# Tuning an antibody against a SnoaL-like protein

The starting design is an antibody Fv modelled against a SnoaL-like domain-containing protein from Pseudomonadota. Its structures and binding outcomes are all computed, with no affinity measurements behind them.

Starting design: VH: EVKLLESGGGLVKPGGSLKLSCTASGIDIEDFILSWVRQIPEKRLEWVASIDVEGATSYPDSVAGRFTISRDNVRNILYLQMSSLRSEDTALYYCARIGGFNYWGQGTLVTVSS VL: DIVMTQAAFSNPVTLGTSASISCRSTKSLKLNPFLNGLYWYLQKPGQSPQLLIYQLSIRASGVPNRFSSSGSGTDFTLRISRVEAEDVGVYYCAQVTYDHATFGGGTKLEIK

Target: MRGLCYEKLFDNIDRKRMEDFLSFLTEDIKLSIANNPAASGKEEVRTIVGAFWQTINGLKHHIHHVIESDDYVVFESLVTYTRLDQKEVSVPCATIIKLRHELISEWRIYVDASPVFSAA

Structure prediction before any mutation:
Amino acid sequence: MRGLCYEKLFDNIDRKRMEDFLSFLTEDIKLSIANNPAASGKEEVRTIVGAFWQTINGLKHHIHHVIESDDYVVFESLVTYTRLDQKEVSVPCATIIKLRHELISEWRIYVDASPVFSAA
Amino acid sequence: EVKLLESGGGLVKPGGSLKLSCTASGIDIEDFILSWVRQIPEKRLEWVASIDVEGATSYPDSVAGRFTISRDNVRNILYLQMSSLRSEDTALYYCARIGGFNYWGQGTLVTVSS
Amino acid sequence: DIVMTQAAFSNPVTLGTSASISCRSTKSLKLNPFLNGLYWYLQKPGQSPQLLIYQLSIRASGVPNRFSSSGSGTDFTLRISRVEAEDVGVYYCAQVTYDHATFGGGTKLEIK
């Protein structure tokens, strides 16, 4: 059993708890969303994630499967977003994390997020 | 419906103190990032404080060390404690629910004058 | 720190015609291909500010489709395609981040 609690991790994200979320990460974290360039280090992650959180009224991860192999964990999920225009959008998402000493050193999000950002 | 109502504004001398309140209904303030934004009459809007869901606070340099944002989650009230007030702090003070600053109160006027 | 710059007044417009409001930032607000920190607010006379546009081009709830916004990383334009009397007010652009906003000085829309 790893020391990382996946339910607490995603609960912190779903509740937009920035400092608790960042506490799961190494100082040299690499975080990427789809084809976008990776954010390097906690301050870049704060900037990117925080800007995204400002674009939505809410999010909820519905984790369907968790696959652990060596230092990697893969989450198969459906993520439901509530946009600032009040529309709800659900998209399938795959998240790959790499662990180092029970902290996350890589966080790769594979998602087509275009419905979250499309014009109404 | 979300409603935010500011109160506690008034006239105060330079160097004085004042505590603003924002009473919220239709949301639980503990679930959101909340802010104070001020507006000098007929002029620009200026962010002056935020508190996040974890209680972490942020301030611009113009008010850091003089203003303190806090909240009472039980009473659903946001506060702004202002001290060492200056004439340039004279403004209409709004509370705003974070989510792109998409909910605003009506504002409460603070006047700092000799 | 980012400075957001707007002209204080738009060119006066006739009701039913188009208006454009410009905004410029000192640093790029484009964070990646999908994220942009540019927001627009309207303050009607005697009212609080209200959100019009978020993330450069997405209309907030209840905002008519005659409002649109486009731009680059540092240069932005809000367009109102059929100006109505109720559109009178001051339009603010802003950079919005996790926990704060930096507002432009506001542009007052005038009708002939």

Antibody residues are marked HC (heavy chain) or LC (light chain), and unmarked residues belong to the target. Numbering is sequential along each chain.

CDR-H2 lies against the target from R17 to D20, while CDR-H3 hydrogen-bonds to N57 and Q86. CDR-L1 covers N36, T47, F52 and F117, CDR-L2 meets T55, D85 and F117, and CDR-L3 reaches M18, G50 and Q54. Each variant is compared with the parent sequence, the best design up to that point.

## HC E54Q

HC E54 rests on R17 and E19 and hydrogen-bonds to the backbone from M18 to D20, close to the acidic side chain of D20. What happens when it becomes glutamine?

Prediction: The mutation is computed to be favorable and is carried forward. Glutamine still bonds to the backbone of E19 and D20, and now also to the D20 side chain. The neutral amide probably turns a repulsion between acids into a hydrogen bond.

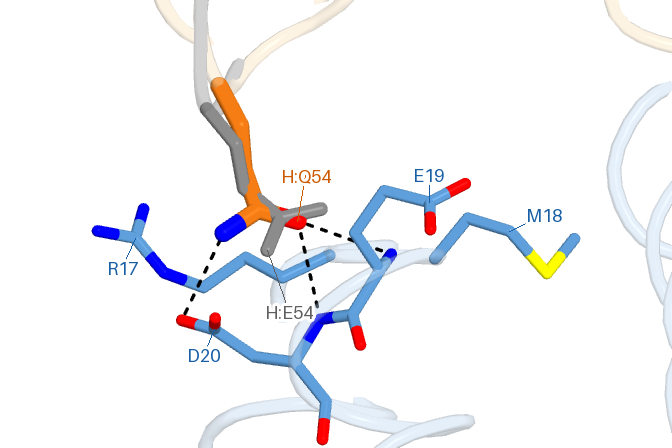
HC E54Q beside R17, M18, E19 and D20, with the old side chain gray, the new one orange and target residues blue. Each close-up shows one of several predicted models, with close polar atoms joined by dashes; some don't hold up in repeat predictions, and the text doesn't count them.

## HC Y103Q and LC N32R

HC Y103 in CDR-H3 hydrogen-bonds to Q86, and LC N32 in CDR-L1 leans on N36. How do glutamine and arginine compare?

Prediction: Predicted binding is about unchanged, so the parent sequence stays. Arginine reaches I48, bonds to the backbone of P37 and A38, and forms a salt bridge with E44. However, HC Q103 loses Q86 and HC R97 loses N57, so gains and losses may cancel.

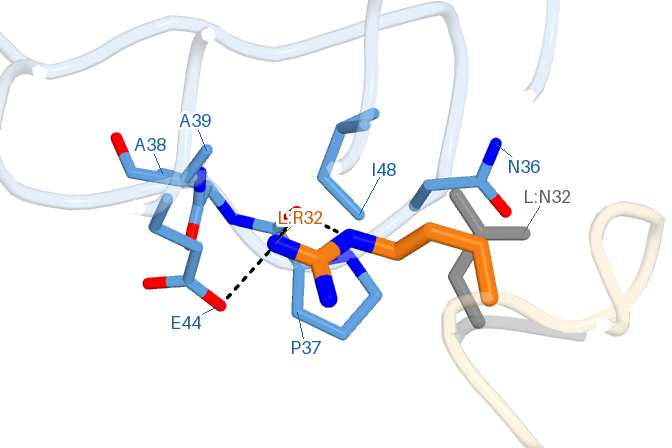
LC N32R with N36, P37, A38, E44 and I48.

## HC G99S and LC F34W

In the parent's model, HC G99 in CDR-H3 only grazes Q54 and L84, and LC F34 in CDR-L1 brushes N36. What do larger residues do here?

Prediction: The pair is predicted to boost binding, and both are kept. Serine settles against Q54, and tryptophan spreads over I33, A34, A113 and F117, although LC T97 loses its bond to Q54. Covering more surface may explain the gain, but neither mutation can be credited alone.

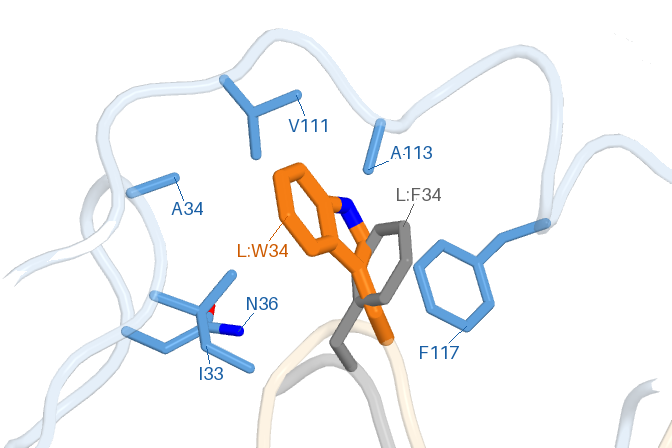
LC F34W with I33, A34, N36, A113 and F117.

## LC N32Q

LC N32 still lies against N36. Does lengthening its side chain by one carbon matter?

Prediction: Predicted binding is improved, and the mutation joins the parent sequence. Glutamine hydrogen-bonds to the P37 backbone and touches I48, while nearby LC W34 trades A34 and A113 for N36 and I48. Arginine also reaches P37 and I48 from this position, which suggests that length is the useful feature.

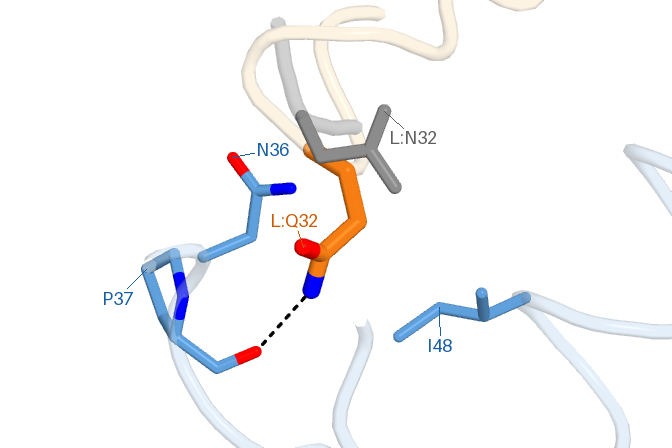
LC N32Q with N36, P37 and I48.

## HC F101R and LC V96L

HC F101 in CDR-H3 has no lasting contact with the target, while LC V96 in CDR-L3 sits against Q54. What follows from arginine and leucine at these positions?

Prediction: The predicted effect is strongly negative, and the variant is dropped. Arginine finds no stable target partner, leucine only skims Q54, and HC R97 ends up near the similarly charged K16. Putting a charge in place of an aromatic ring may disturb the shape of CDR-H3.

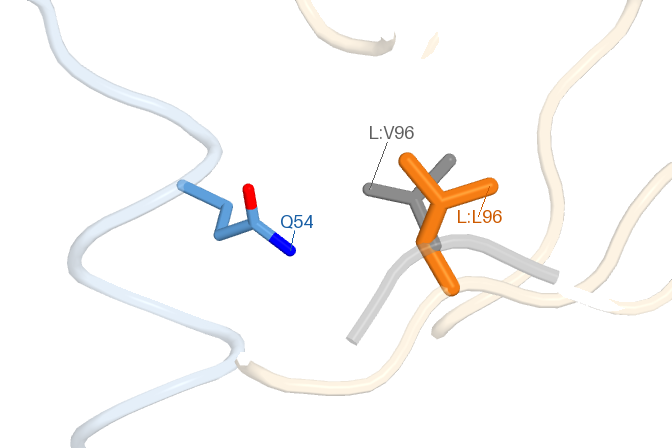
LC V96L, from the double variant, beside Q54.

## LC V96L

LC V96 contacts Q54 in the parent sequence. What does leucine do with HC F101 left in place?

Prediction: This variant is predicted to bind more weakly, so valine stays. LC L96 touches Q54 and bonds to it through its backbone, but HC I98 and HC G100 lose their hold on that residue. The extra bulk may displace CDR-H3. The milder loss suggests that HC F101R adds a cost in the previous variant.

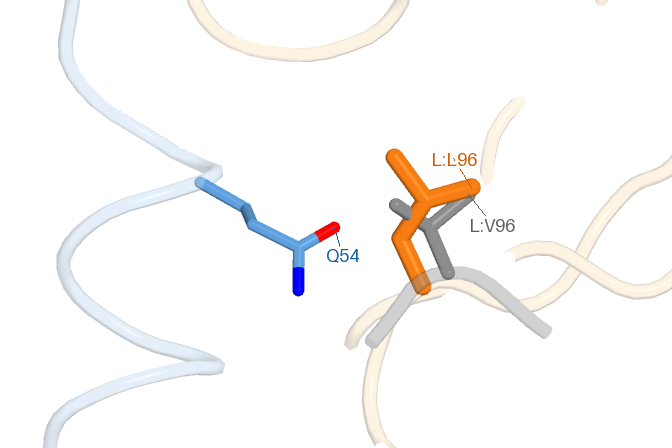
LC V96L as a single mutation, beside Q54.

## HC Y103F, LC Y54M and LC Y98R

HC Y103 now lightly touches Q86, and framework residue LC Y54 lies on T55 and L84. LC Y98 in CDR-L3 covers M18, G50 and W53, with its backbone bonded to Q54. What if all three tyrosines are replaced?

Prediction: Predicted binding is greatly reduced, and none of the mutations is kept. Phenylalanine makes no steady contact, methionine retains only L84, and arginine only M18. Lost aromatic packing is a plausible cause, though the individual effects cannot be separated here.

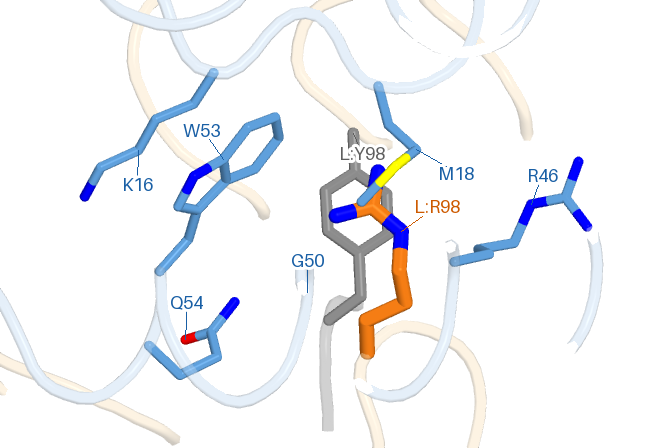
LC Y98R with M18, R46, G50, W53 and Q54.

## LC Y98K

The ring of LC Y98 lies across M18, G50 and W53. How does lysine fare as the only change?

Prediction: It is computed to be highly unfavorable and is discarded. LC K98 keeps M18, G50 and the backbone bond to Q54, but loses W53 and presses against R46. A positive charge beside that arginine probably compounds the loss of the ring.

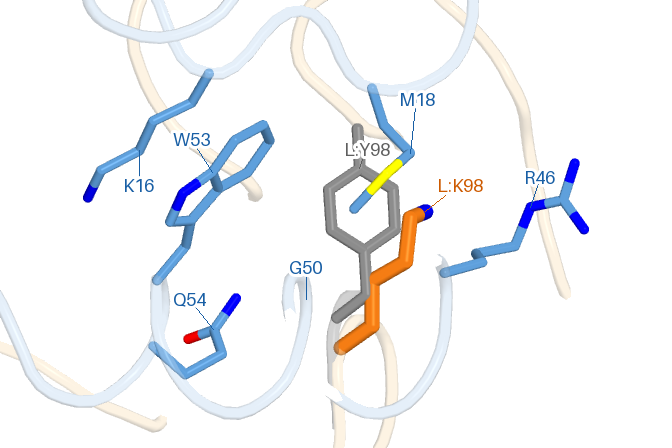
LC Y98K with M18, R46, G50, W53 and Q54.

## LC L31F and LC L35M

These CDR-L1 leucines line a target helix, LC L31 at T47 and LC L35 at I48, A51 and F52. What is the effect of other hydrophobic shapes?

Prediction: The pair is predicted to diminish binding sharply, so both leucines remain. Phenylalanine adds A51, but methionine and LC W34 lose I48. This patch seems to depend on shape as well as hydrophobicity, though either mutation could be responsible.

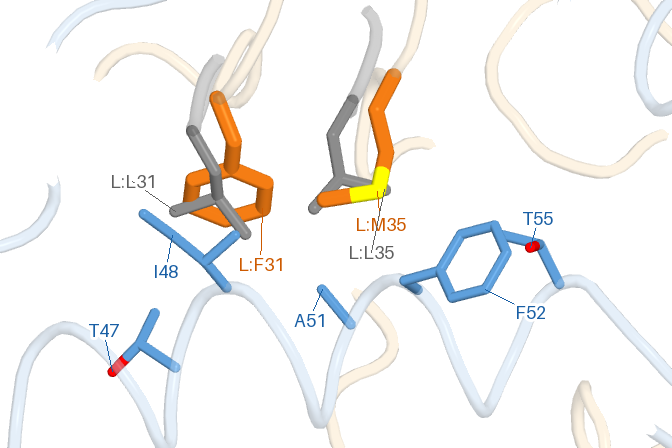
LC L31F and LC L35M with T47, I48, A51 and F52.

## LC Y98N

LC Y98 spans M18, G50 and W53 and bonds to Q54. What does a small, neutral amide do in its place?

Prediction: The predicted effect is negative, and tyrosine is retained. Asparagine touches only G50, and nothing evidently replaces the lost packing. The penalty is smaller than for lysine, consistent with an added cost of positive charge here.

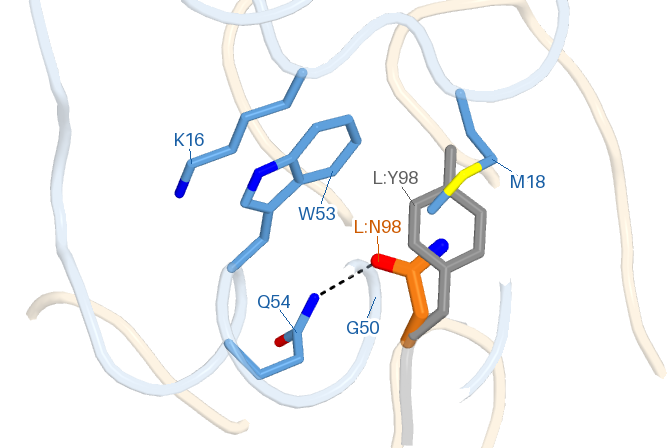
LC Y98N with M18, G50, W53 and Q54.

## LC L31V and LC Y39E

In CDR-L1, LC L31 rests on T47 and LC Y39 hydrogen-bonds to the Q54 backbone. How does the interface respond to valine and glutamate?

Prediction: The variant is predicted to bind far more weakly and is set aside. Valine keeps T47, but glutamate has no steady target contact. The antibody shifts, and HC I98 and HC G100 release Q54. A charged carboxylate cannot donate a hydrogen bond as tyrosine can, which may contribute.

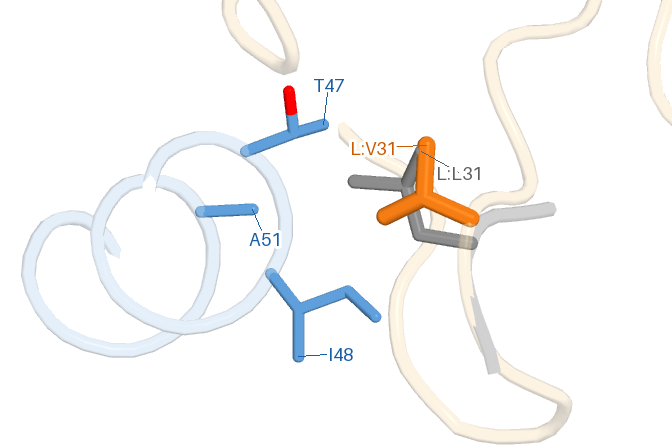
LC L31V with T47, I48 and A51.

## HC A56I, LC G37V and LC A60Y

These small residues, in CDR-H2, CDR-L1 and CDR-L2 respectively, have no consistent contact with the target. What happens when all three grow?

Prediction: The predicted effect is positive, and all three enter the parent sequence. Isoleucine meets E19, tyrosine lies on L84 and D85, and valine just reaches A51. New packing at the edges apparently outweighs contacts lost at T47, T55 and Q54, though each mutation's share is unknown.

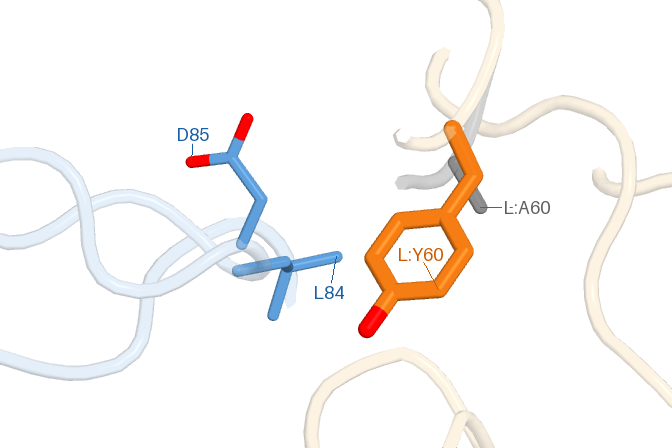
LC A60Y with L84 and D85.

## HC V53N

HC V53 in CDR-H2 sits against R17. Does a polar side chain make a difference?

Prediction: The mutation is computed to be roughly neutral and is not adopted. Asparagine keeps R17 and bonds to the backbone of R15 and K16. Those bonds may only repay the cost of removing water from the amide.

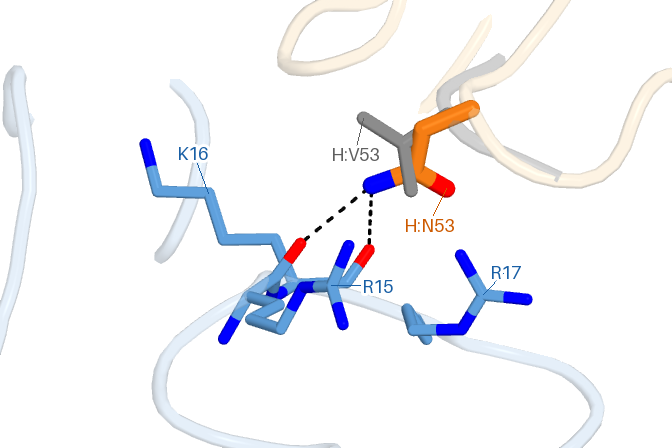
HC V53N with R15, K16 and R17.

## HC F32M, LC Y39K and LC Y98S

HC F32 in CDR-H1 grazes N57, LC Y39 now brushes Q54 and T55, and LC Y98 holds M18, G50, W53 and Q54. What comes of removing these rings together?

Prediction: Predicted binding is essentially unchanged, and the parent sequence stands. Methionine has no steady contact and serine keeps only G50, but lysine hydrogen-bonds to Q54, and HC E30 and HC D31 form salt bridges with R15. These polar gains may offset the lost packing.

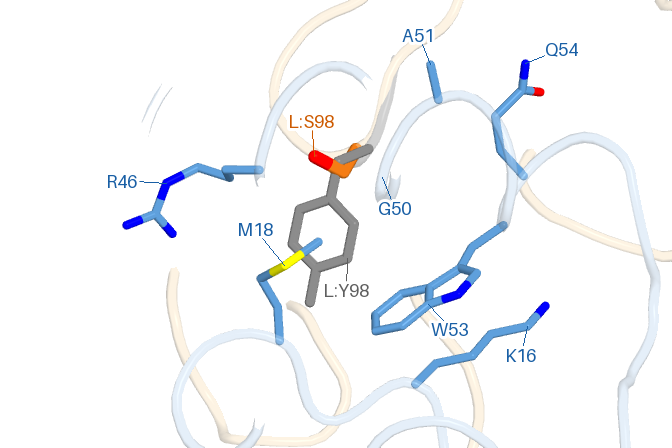
LC Y98S with M18, G50, W53 and Q54.

## LC W34T

LC W34 nestles among I33, N36, I48, F52 and F117. How does the much smaller threonine compare?

Prediction: It is predicted to bind about as tightly, and tryptophan stays. LC T34 hydrogen-bonds to N36 through its side chain and backbone, while LC Y54 picks up F117. A compact polar contact can apparently substitute for broad hydrophobic coverage.

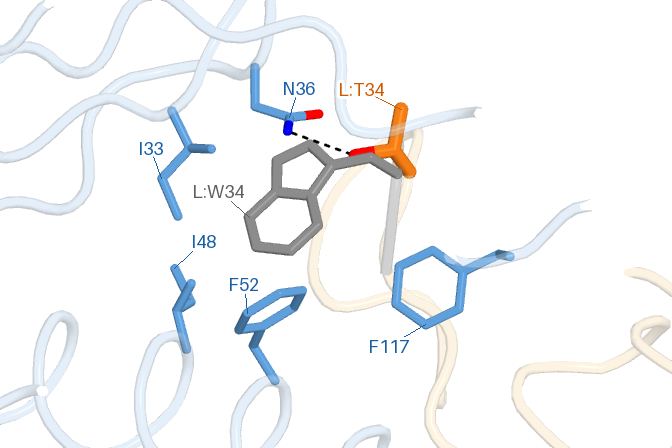
LC W34T with I33, N36, I48, F52 and F117.

## The final design

The best design carries HC E54Q, HC A56I, HC G99S, LC N32Q, LC F34W, LC G37V and LC A60Y. It is predicted to bind far more tightly than the starting design, and its interface is modelled with confidence.

Final sequence: VH: EVKLLESGGGLVKPGGSLKLSCTASGIDIEDFILSWVRQIPEKRLEWVASIDVQGITSYPDSVAGRFTISRDNVRNILYLQMSSLRSEDTALYYCARISGFNYWGQGTLVTVSS VL: DIVMTQAAFSNPVTLGTSASISCRSTKSLKLQPWLNVLYWYLQKPGQSPQLLIYQLSIRYSGVPNRFSSSGSGTDFTLRISRVEAEDVGVYYCAQVTYDHATFGGGTKLEIK

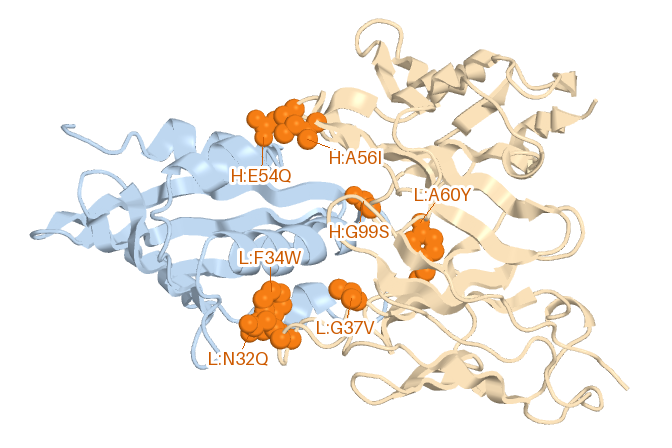
The final complex, with the target pale blue, the antibody pale orange and the mutated side chains as orange spheres.

## What this target wants

The predictions favor glutamine at HC 54, beside the acidic D20, and at LC 32, where it reaches P37 and I48. Single mutations support both choices.

Target Q54 is a hub, held by HC I98, HC S99, HC G100 and the LC Y98 backbone. Nearby, the models prefer valine to leucine at LC 96 and favor tyrosine at LC 98, although serine is tolerated in one combination. LC L35 and LC W34 cover I48 and F52, with threonine a comparable option at LC 34. Larger side chains at HC 56, LC 37 and LC 60 are favored as a group.

The predictions argue against positive charge at LC 98. On evidence from combined mutations, they also discourage arginine at HC 101, glutamate at LC 39, and replacing LC L31 and LC L35 together.